An arginine on a surface loop is the landmark of this site, held between acidic side chains of the antibody we start from. It belongs to our target, a putative uroporphyrin-III C-methyltransferase from Gammaproteobacteria. Every structure here is computed, and every change in binding is a prediction that no measurement has confirmed.

The target sequence is: MIVCKRVYEDKDGYNEGYRVLVDKLWPRGVKKADFHYDEWNKAVAPSTELRKWFHETEDFAEFTQRYNKELEASPENWQSLLAIAKEKSLVLLYSGKDEQHNNAVVLKNFLEHRLSEIK

The starting antibody Fv is: VH: EVQLVQSGGDLVQPGGSLRLSCAVSGFKISEYEFTWVRQAPGRGLEWVSLIDSSGGTEYADSVKGRFTISRDNSKNTLYLQMNSLRVEDTAVYYCARDYDTFFQPYGLEYWGQGTLVTVSS VL: DIQMTQSPSALSASVGDRVTITCQASQDIIDFLNWYQQKPGKAPKLLIYDTDVLETGVPSRFSGGGSGTDFTFTISSLQPEDIATYYCHQGMDFSTTFGQGTKVELK

Computed backbone of the complex, before any changes:
Amino acid sequence: MIVCKRVYEDKDGYNEGYRVLVDKLWPRGVKKADFHYDEWNKAVAPSTELRKWFHETEDFAEFTQRYNKELEASPENWQSLLAIAKEKSLVLLYSGKDEQHNNAVVLKNFLEHRLSEIK
Amino acid sequence: EVQLVQSGGDLVQPGGSLRLSCAVSGFKISEYEFTWVRQAPGRGLEWVSLIDSSGGTEYADSVKGRFTISRDNSKNTLYLQMNSLRVEDTAVYYCARDYDTFFQPYGLEYWGQGTLVTVSS
Amino acid sequence: DIQMTQSPSALSASVGDRVTITCQASQDIIDFLNWYQQKPGKAPKLLIYDTDVLETGVPSRFSGGGSGTDFTFTISSLQPEDIATYYCHQGMDFSTTFGQGTKVELK
Repeated sequence: MIVCKRVYEDKDGYNEGYRVLVDKLWPRGVKKADFHYDEWNKAVAPSTELRKWFHETEDFAEFTQRYNKELEASPENWQSLLAIAKEKSLVLLYSGKDEQHNNAVVLKNFLEHRLSEIK
Repeated sequence: EVQLVQSGGDLVQPGGSLRLSCAVSGFKISEYEFTWVRQAPGRGLEWVSLIDSSGGTEYADSVKGRFTISRDNSKNTLYLQMNSLRVEDTAVYYCARDYDTFFQPYGLEYWGQGTLVTVSS
Repeated sequence: DIQMTQSPSALSASVGDRVTITCQASQDIIDFLNWYQQKPGKAPKLLIYDTDVLETGVPSRFSGGGSGTDFTFTISSLQPEDIATYYCHQGMDFSTTFGQGTKVELK
């Protein structure tokens, strides 16, 4: 089971599972000592160039296509996450305020598709 | 086209009040974080205040209790209300947008042109 | 607040020289370090964010580096238009703070 959880909405709750921060940048205002996570996977986050491009365009549909291609090109960045998701809950942590249109949601859908292909 | 157009700078006496405005075009201010930064003559940049997209605010210790950052989303305008002004508040004041690509801070990418506030008897 | 200590406060260099400015944070700010250029009478201009990422349209002679508490800003070959004051800036906390500035002048 793969879930996305916003870092700033997680202050009162704690989800069991493997908790992975999937943003390139550390969440502003969050101290490492105060934040529970198992892994910060900067490599699986959208590339700096894609982040800059999305900053300029705000086109989420095209962002989704380009991020999927980045993930397809670098399986080494997410293979371990796929393996974890087969055995236990995977929690994708992100900081953005749009809970429906963010990098974690795209990654979740990508990993779920890859899980369905293994069978 | 993104623009931050500032107004409201003036000469005021110590103890006086002034409200700075930052009129924004090219995007909705409700979706971003904003910062006021000031620069005393011949000095460096000093952070003053921040308002986040949820309306949360932060202030530098030197202005806390005297300055209030706010926004009016219907006018797409940011404000800095400055009360109990002191001579050391004399500076050029800038508003700036902090843009969160994927909802993370990105640095102060867009700046207003600056407005001078002079506090002098 | 996180204090940013920038060094040197001023420097003189010739066109073509390599210029290096350092910035030290009072506590770990990971990679949340930005660099701005400011010319007299103008608002600051963002050059570098996230320690080493160039803003769109910034020439490749500008670069940044470091991590944690110790950061650098480099102009590989100084040009006349690079004469300005440069500031580092931390975005780790909401109370974001700037270094004191480094004035770069022609020799």

We call the heavy chain HC and the light chain LC, and number each sequentially. The landmark, target Arg28, forms salt bridges with HC Glu33 and HC Asp98. Beside it, the LC covers target Leu25 and Trp26, while CDR-H3 reaches a helix carrying target Phe54 and His55. Each candidate is compared with the baseline, the best design so far.

We begin in CDR-H3 with HC Phe102 to Tyr, which is predicted to be neutral. The ring still rests on target Phe54, now also touching target Asp98 and His101, and nearby HC Thr101 gains a backbone hydrogen bond to target Lys97. The hydroxyl seems tolerated but brings no advantage, so the baseline stays.

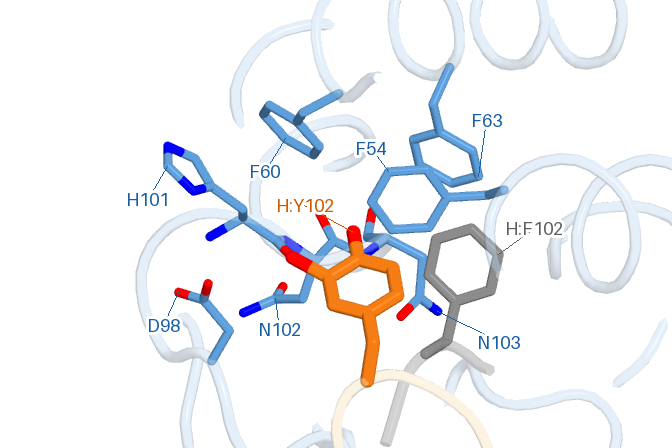
HC Phe102 to Tyr near target Phe54, Asp98 and His101, with the old side chain gray, the new one orange and target residues blue. These views use one predicted model apiece and draw its polar contacts as dashes; the text counts only contacts that most of the models share.

With LC Asp93 to Ile, in CDR-L3, the antibody is less likely to bind, by the model. The aspartate only grazes target Arg28, Gly29 and Lys31, and the variant has no reliable pose to inspect. An acid may suit this basic loop better than a hydrocarbon does, even without close contact.

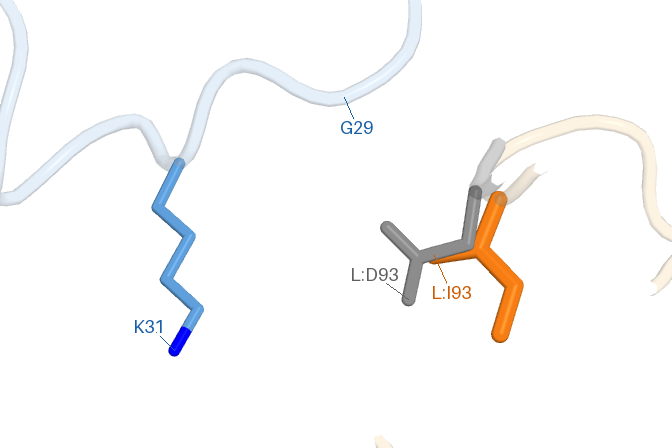
LC Asp93 to Ile, with target Gly29 and Lys31.

Next door, LC Phe94 to Gln is predicted to be deleterious. The phenylalanine lies against target Arg28 and Gly29, and without it the model cannot place the antibody confidently. A flat ring probably covers the arginine and the exposed glycine backbone better than a flexible amide can.

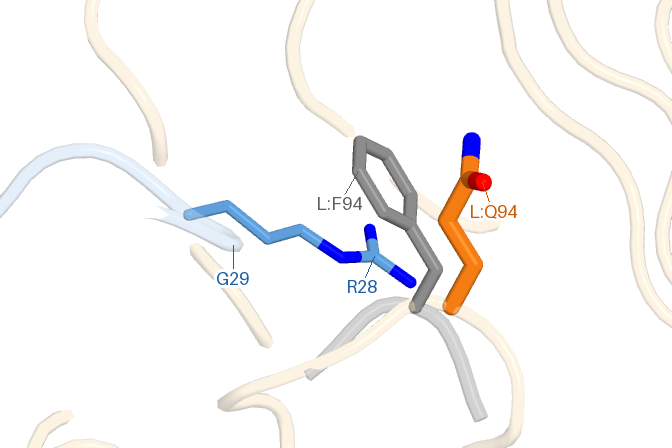
LC Phe94 to Gln beside target Arg28 and Gly29.

HC Phe102 to Met is predicted to leave stability about the same. The flexible side chain keeps target Phe54 and extends to target Phe60, Phe63, Asn102 and Asn103. That wider reach does not translate into a gain, and we keep the starting design.

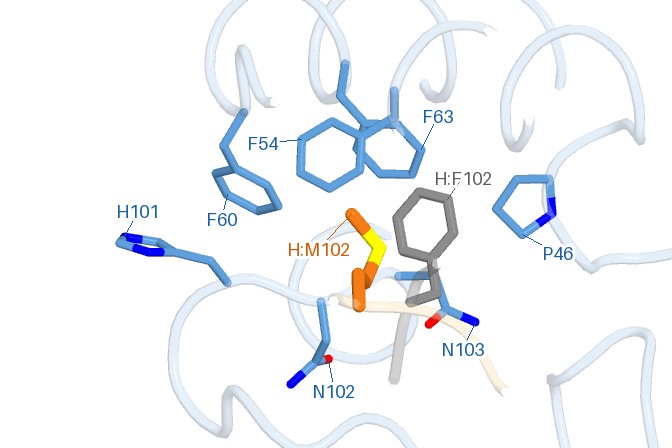
HC Phe102 to Met among target Phe54, Phe60, Phe63, Asn102 and Asn103.

Now take HC Ser53 to Thr in CDR-H2, together with LC Ile30 to Tyr in CDR-L1. The pair is predicted to stabilize the complex and becomes the baseline. Threonine leans on target Lys97 just as serine did. Tyrosine keeps the isoleucine's packing on target Trp26 and Trp40, and turns a contact with target Lys32 into a hydrogen bond. Elsewhere, HC Phe103 meets target Pro46, and LC Thr56 hydrogen-bonds to target Glu56. A ring with a polar tip plausibly suits tryptophans beside a lysine, but we cannot divide the credit between the swaps.

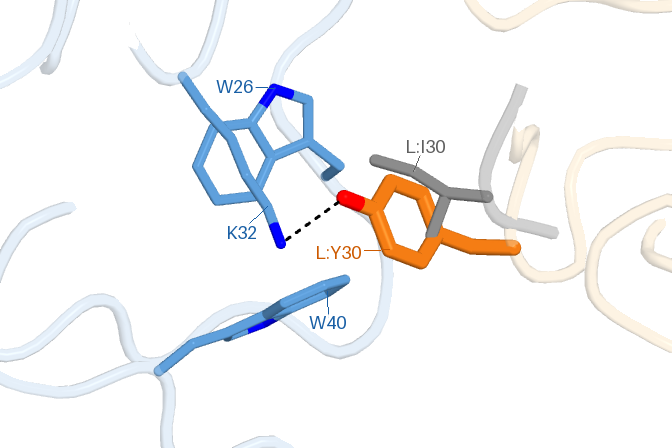
LC Ile30 to Tyr, with target Trp26, Lys32 and Trp40.

Combining HC Phe102 to Tyr with LC Asp31 to Tyr, in CDR-L1, makes binding far less likely, by the model. No dependable pose emerges. In the baseline, HC Phe102 sits on target Phe54, and LC Asp31 lightly touches target Lys24, Leu25 and Lys42. Since the HC swap was tolerated earlier, suspicion falls on replacing an acid near lysines with a bulky ring, although that swap is never tested alone.

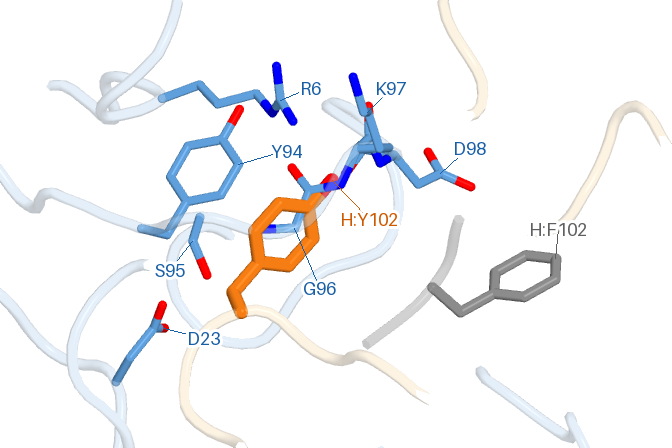
HC Phe102 to Tyr, with the variant laid onto the earlier design's pose, near target Arg6, Asp23 and Tyr94 through Asp98.

Back in CDR-H3, HC Gln104 to Gly is predicted to destabilize the complex. Glutamine packs against target Asp23 and Leu25, and hydrogen-bonds to the Leu25 backbone and to target Ser95. Glycine merely brushes target Leu25 and Arg51. The pose shifts, and HC Tyr106 and HC Glu109 lose hold of target His55, which suggests that the glutamine anchors the wider loop.

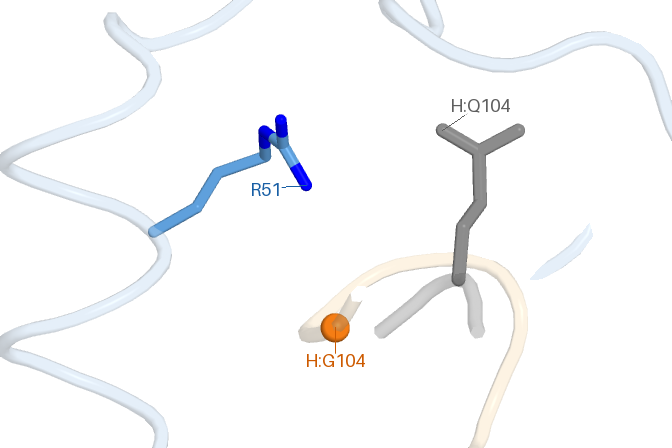
HC Gln104 to Gly near target Arg51, with the old binder laid onto the new pose.

For LC Phe32 to His, in CDR-L1, the prediction is strongly beneficial, and we carry it forward. Phenylalanine packs on target Leu25 and Trp26. Histidine keeps the leucine contact and hydrogen-bonds to the Trp26 backbone. The likely lesson is that this spot offers a polar backbone group beside a hydrophobic surface, and an imidazole can serve both.

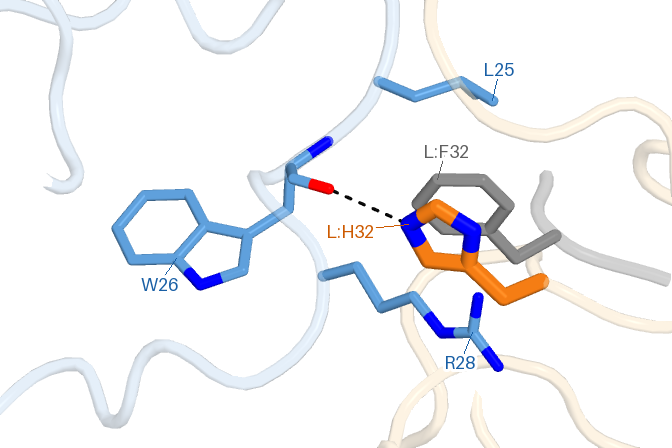
LC Phe32 to His, with target Leu25, Trp26 and Arg28.

HC Ser54 to His, in CDR-H2, is predicted to be neutral. Neither side chain makes lasting contact with the target, so this position probably lies outside the working interface. HC Gln104 loses its packing on target Leu25 at no evident cost, and the baseline stands.

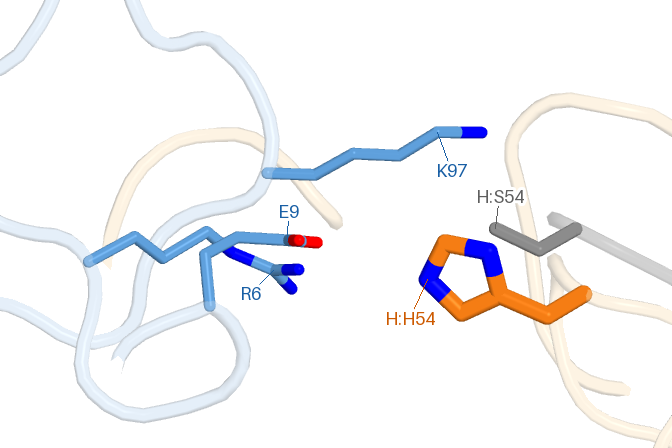
HC Ser54 to His, with target Arg6, Glu9 and Lys97.

After HC Tyr99 to Leu, in CDR-H3, the antibody is about as likely to bind, by the model. Tyrosine here only skims target Arg6 and the stretch from Ser95 to Lys97. Leucine settles against target His55, while HC Tyr106 loses a hydrogen bond to the backbone of target Arg51. These changes may offset each other, and we keep tyrosine.

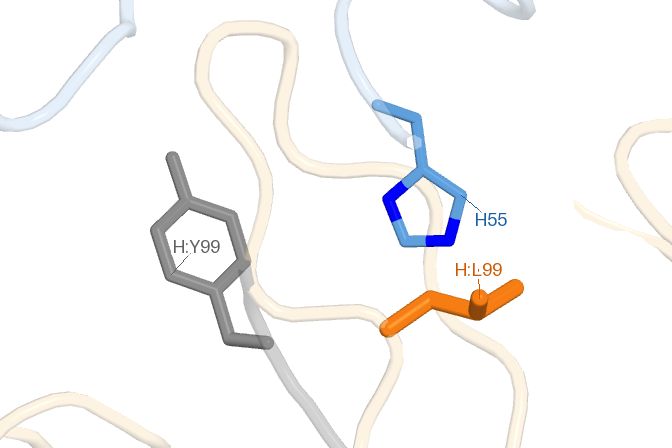
HC Tyr99 to Leu beside target His55, with the old binder laid onto the new pose.

We return to HC Phe102 to Met, which on the present baseline is predicted to be beneficial and is kept. Where phenylalanine touches target Phe54, methionine also reaches target Phe60, Phe63 and Asn102. A pliable, sulfur-containing chain is a reasonable partner for clustered aromatic rings. Yet it made much the same contacts when it was neutral, so contacts alone do not explain the gain. The swaps adopted in between may matter.

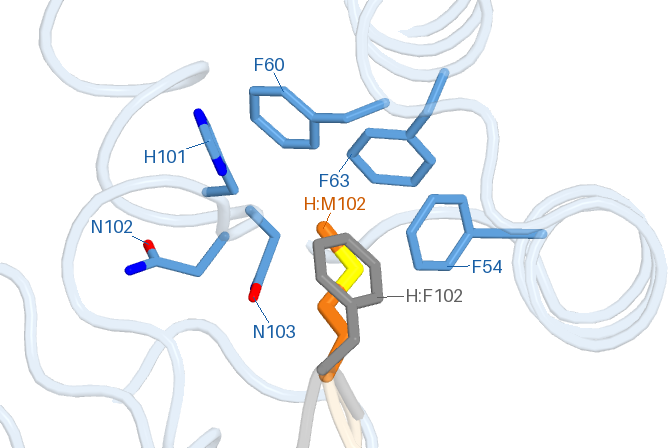
HC Phe102 to Met, with target Phe54, Phe60, Phe63 and Asn102.

HC Asp100 to Trp and HC Gln104 to Arg, both in CDR-H3, are together predicted to be deleterious. The aspartate's hydrogen bond to target His55 gives way to tryptophan packing on target Tyr8. Arginine abandons the glutamine's bonds to target Leu25 and Ser95 and engages His55, displacing HC Tyr106 there. Losing the glutamine anchor would fit the glycine result, though either swap could be responsible.

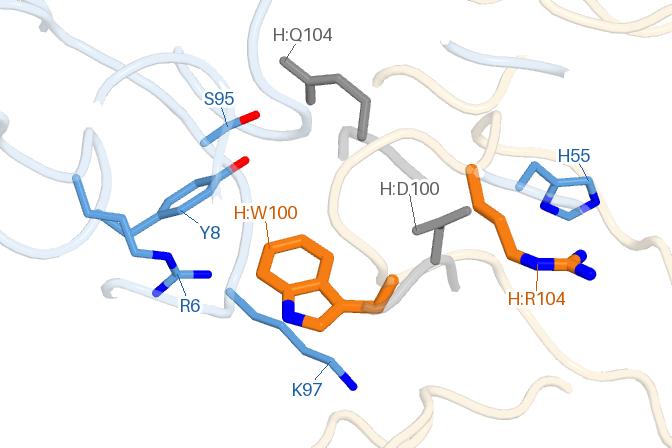
HC Asp100 to Trp and HC Gln104 to Arg near target Tyr8, His55 and Ser95, with the old binder laid onto the new pose.

HC Tyr99 to Trp neither stabilizes nor destabilizes the predicted complex. In this baseline the tyrosine rests on target Lys97, whereas the larger ring finds no steady partner. That lysine contact appears to be dispensable.

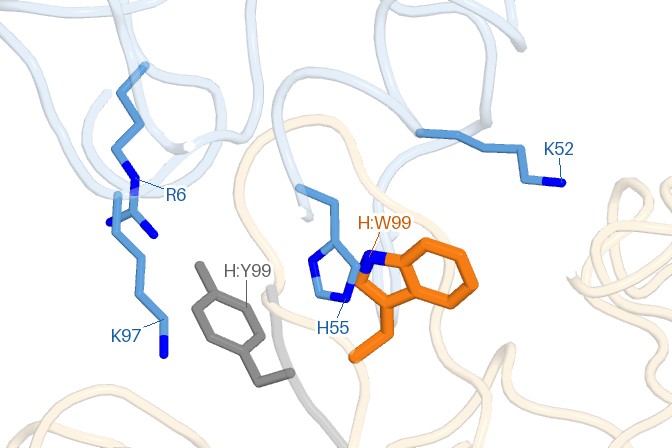
HC Tyr99 to Trp, with target Arg6, His55 and Lys97.

At the same position, HC Tyr99 to Asp is predicted to be neutral. Aspartate gives up target Lys97 and only grazes target His55. Around it, HC Glu33 gains a salt bridge to that lysine, and HC Asp100 loses its bond to the histidine. With aliphatic, aromatic and acidic residues all tolerated, the position seems to contribute little, and tyrosine remains.

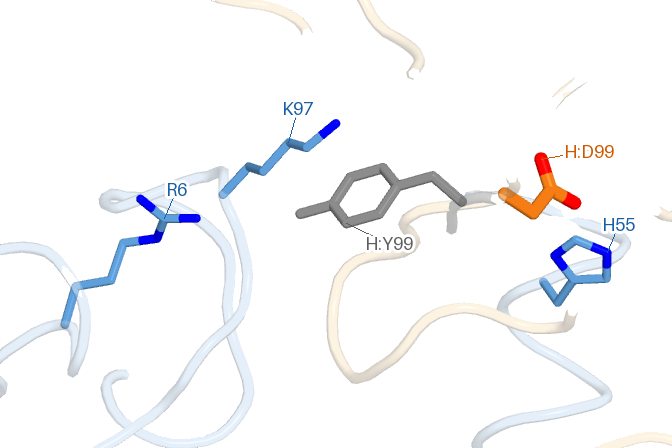
HC Tyr99 to Asp, with target Arg6, His55 and Lys97.

Pair HC Thr101 to Met in CDR-H3 with LC Met92 to Tyr in CDR-L3, and binding is less likely, by the model. The new HC methionine touches target Asp98, where threonine touched target Lys97. The LC tyrosine keeps the backbone hydrogen bond to target Gly29, but trades packing on target Trp26 for contacts with target Arg28, Gly29 and Val30. HC Gln104 also lets go of target Leu25. Uncovering Leu25 and Trp26 may be the cost, though we cannot pin it on one swap.

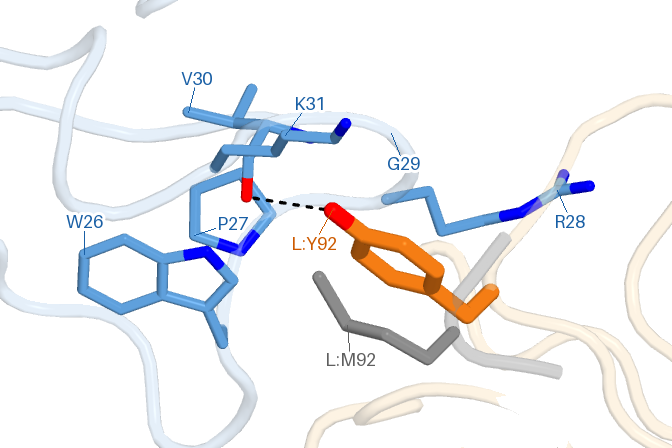
LC Met92 to Tyr along the target loop from Trp26 to Lys31.

The swap of HC Glu109 to His, at the base of CDR-H3, leaves predicted binding essentially unchanged. Glutamate hydrogen-bonds to target His55, while histidine makes no stable contact, and HC Tyr32 picks up a bond to target Glu58. The lost bond is perhaps minor or compensated, and the baseline holds.

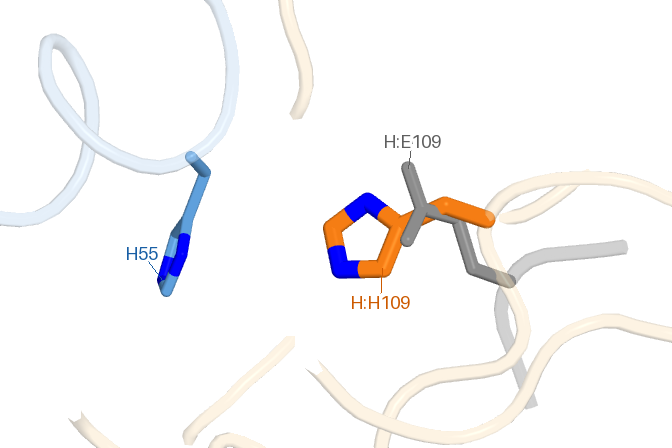
HC Glu109 to His near target His55.

HC Phe103 to Gly, in CDR-H3, is predicted to be neutral. That is surprising, because the ring packs against target Pro46, Arg51, Phe54, Phe63 and Asn103. Glycine offers a backbone hydrogen bond to target Ser95, while HC Gln104 gains contact with target Arg51 and HC Tyr99 with target His55. The loop may compensate by rearranging, but the contacts do not fully explain this tolerance. We keep the phenylalanine.

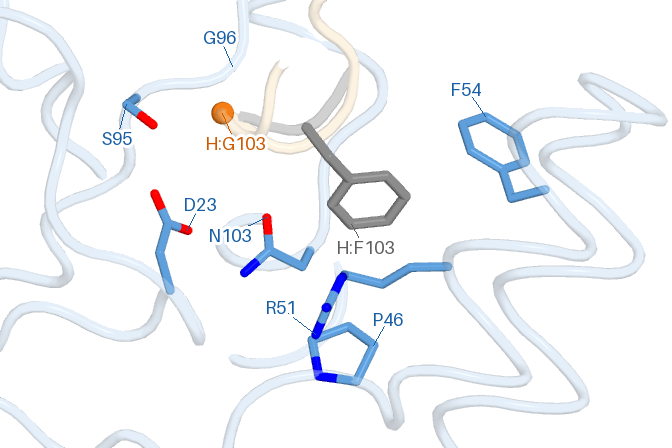
HC Phe103 to Gly, with target Pro46, Arg51, Phe54, Ser95 and Asn103.

The best design therefore carries HC Ser53 to Thr, HC Phe102 to Met, LC Ile30 to Tyr and LC Phe32 to His. It is far more likely to bind than the start, by the model, with moderate confidence in its interface.

Its sequence is: VH: EVQLVQSGGDLVQPGGSLRLSCAVSGFKISEYEFTWVRQAPGRGLEWVSLIDTSGGTEYADSVKGRFTISRDNSKNTLYLQMNSLRVEDTAVYYCARDYDTMFQPYGLEYWGQGTLVTVSS VL: DIQMTQSPSALSASVGDRVTITCQASQDIYDHLNWYQQKPGKAPKLLIYDTDVLETGVPSRFSGGGSGTDFTFTISSLQPEDIATYYCHQGMDFSTTFGQGTKVELK

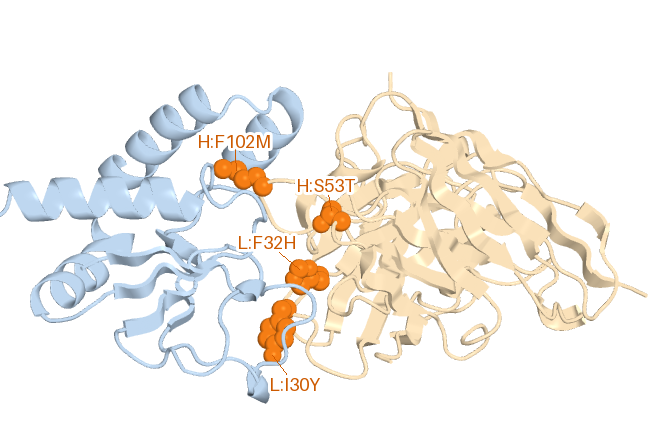
The whole final complex, with the target pale blue, the binder pale orange and the side chains that differ from the start as orange spheres.

So what does this target want? The predictions favor a close fit to its loop from Leu25 to Gly29. That means histidine at LC 32 to pack and bond to the backbone, an aromatic ring at LC 94 over target Arg28, and glutamine at HC 104 to link target Leu25 and Ser95. The acids HC Glu33 and HC Asp98 still pair with the arginine, though they are never varied. Methionine at HC 102 suits the target's phenylalanine cluster once the other adopted swaps are present, and LC Tyr30 and HC Thr53 are favored as a pair.

HC positions 54, 99, 103 and 109 tolerate the swaps tried, with no predicted gain. The predictions argue against stripping the side chain from HC 104, making LC 94 a polar amide, or making LC 93 hydrophobic. More tentatively, since the evidence comes from paired swaps, they discourage larger side chains at LC 31 and 92 and at HC 100, 101 and 104.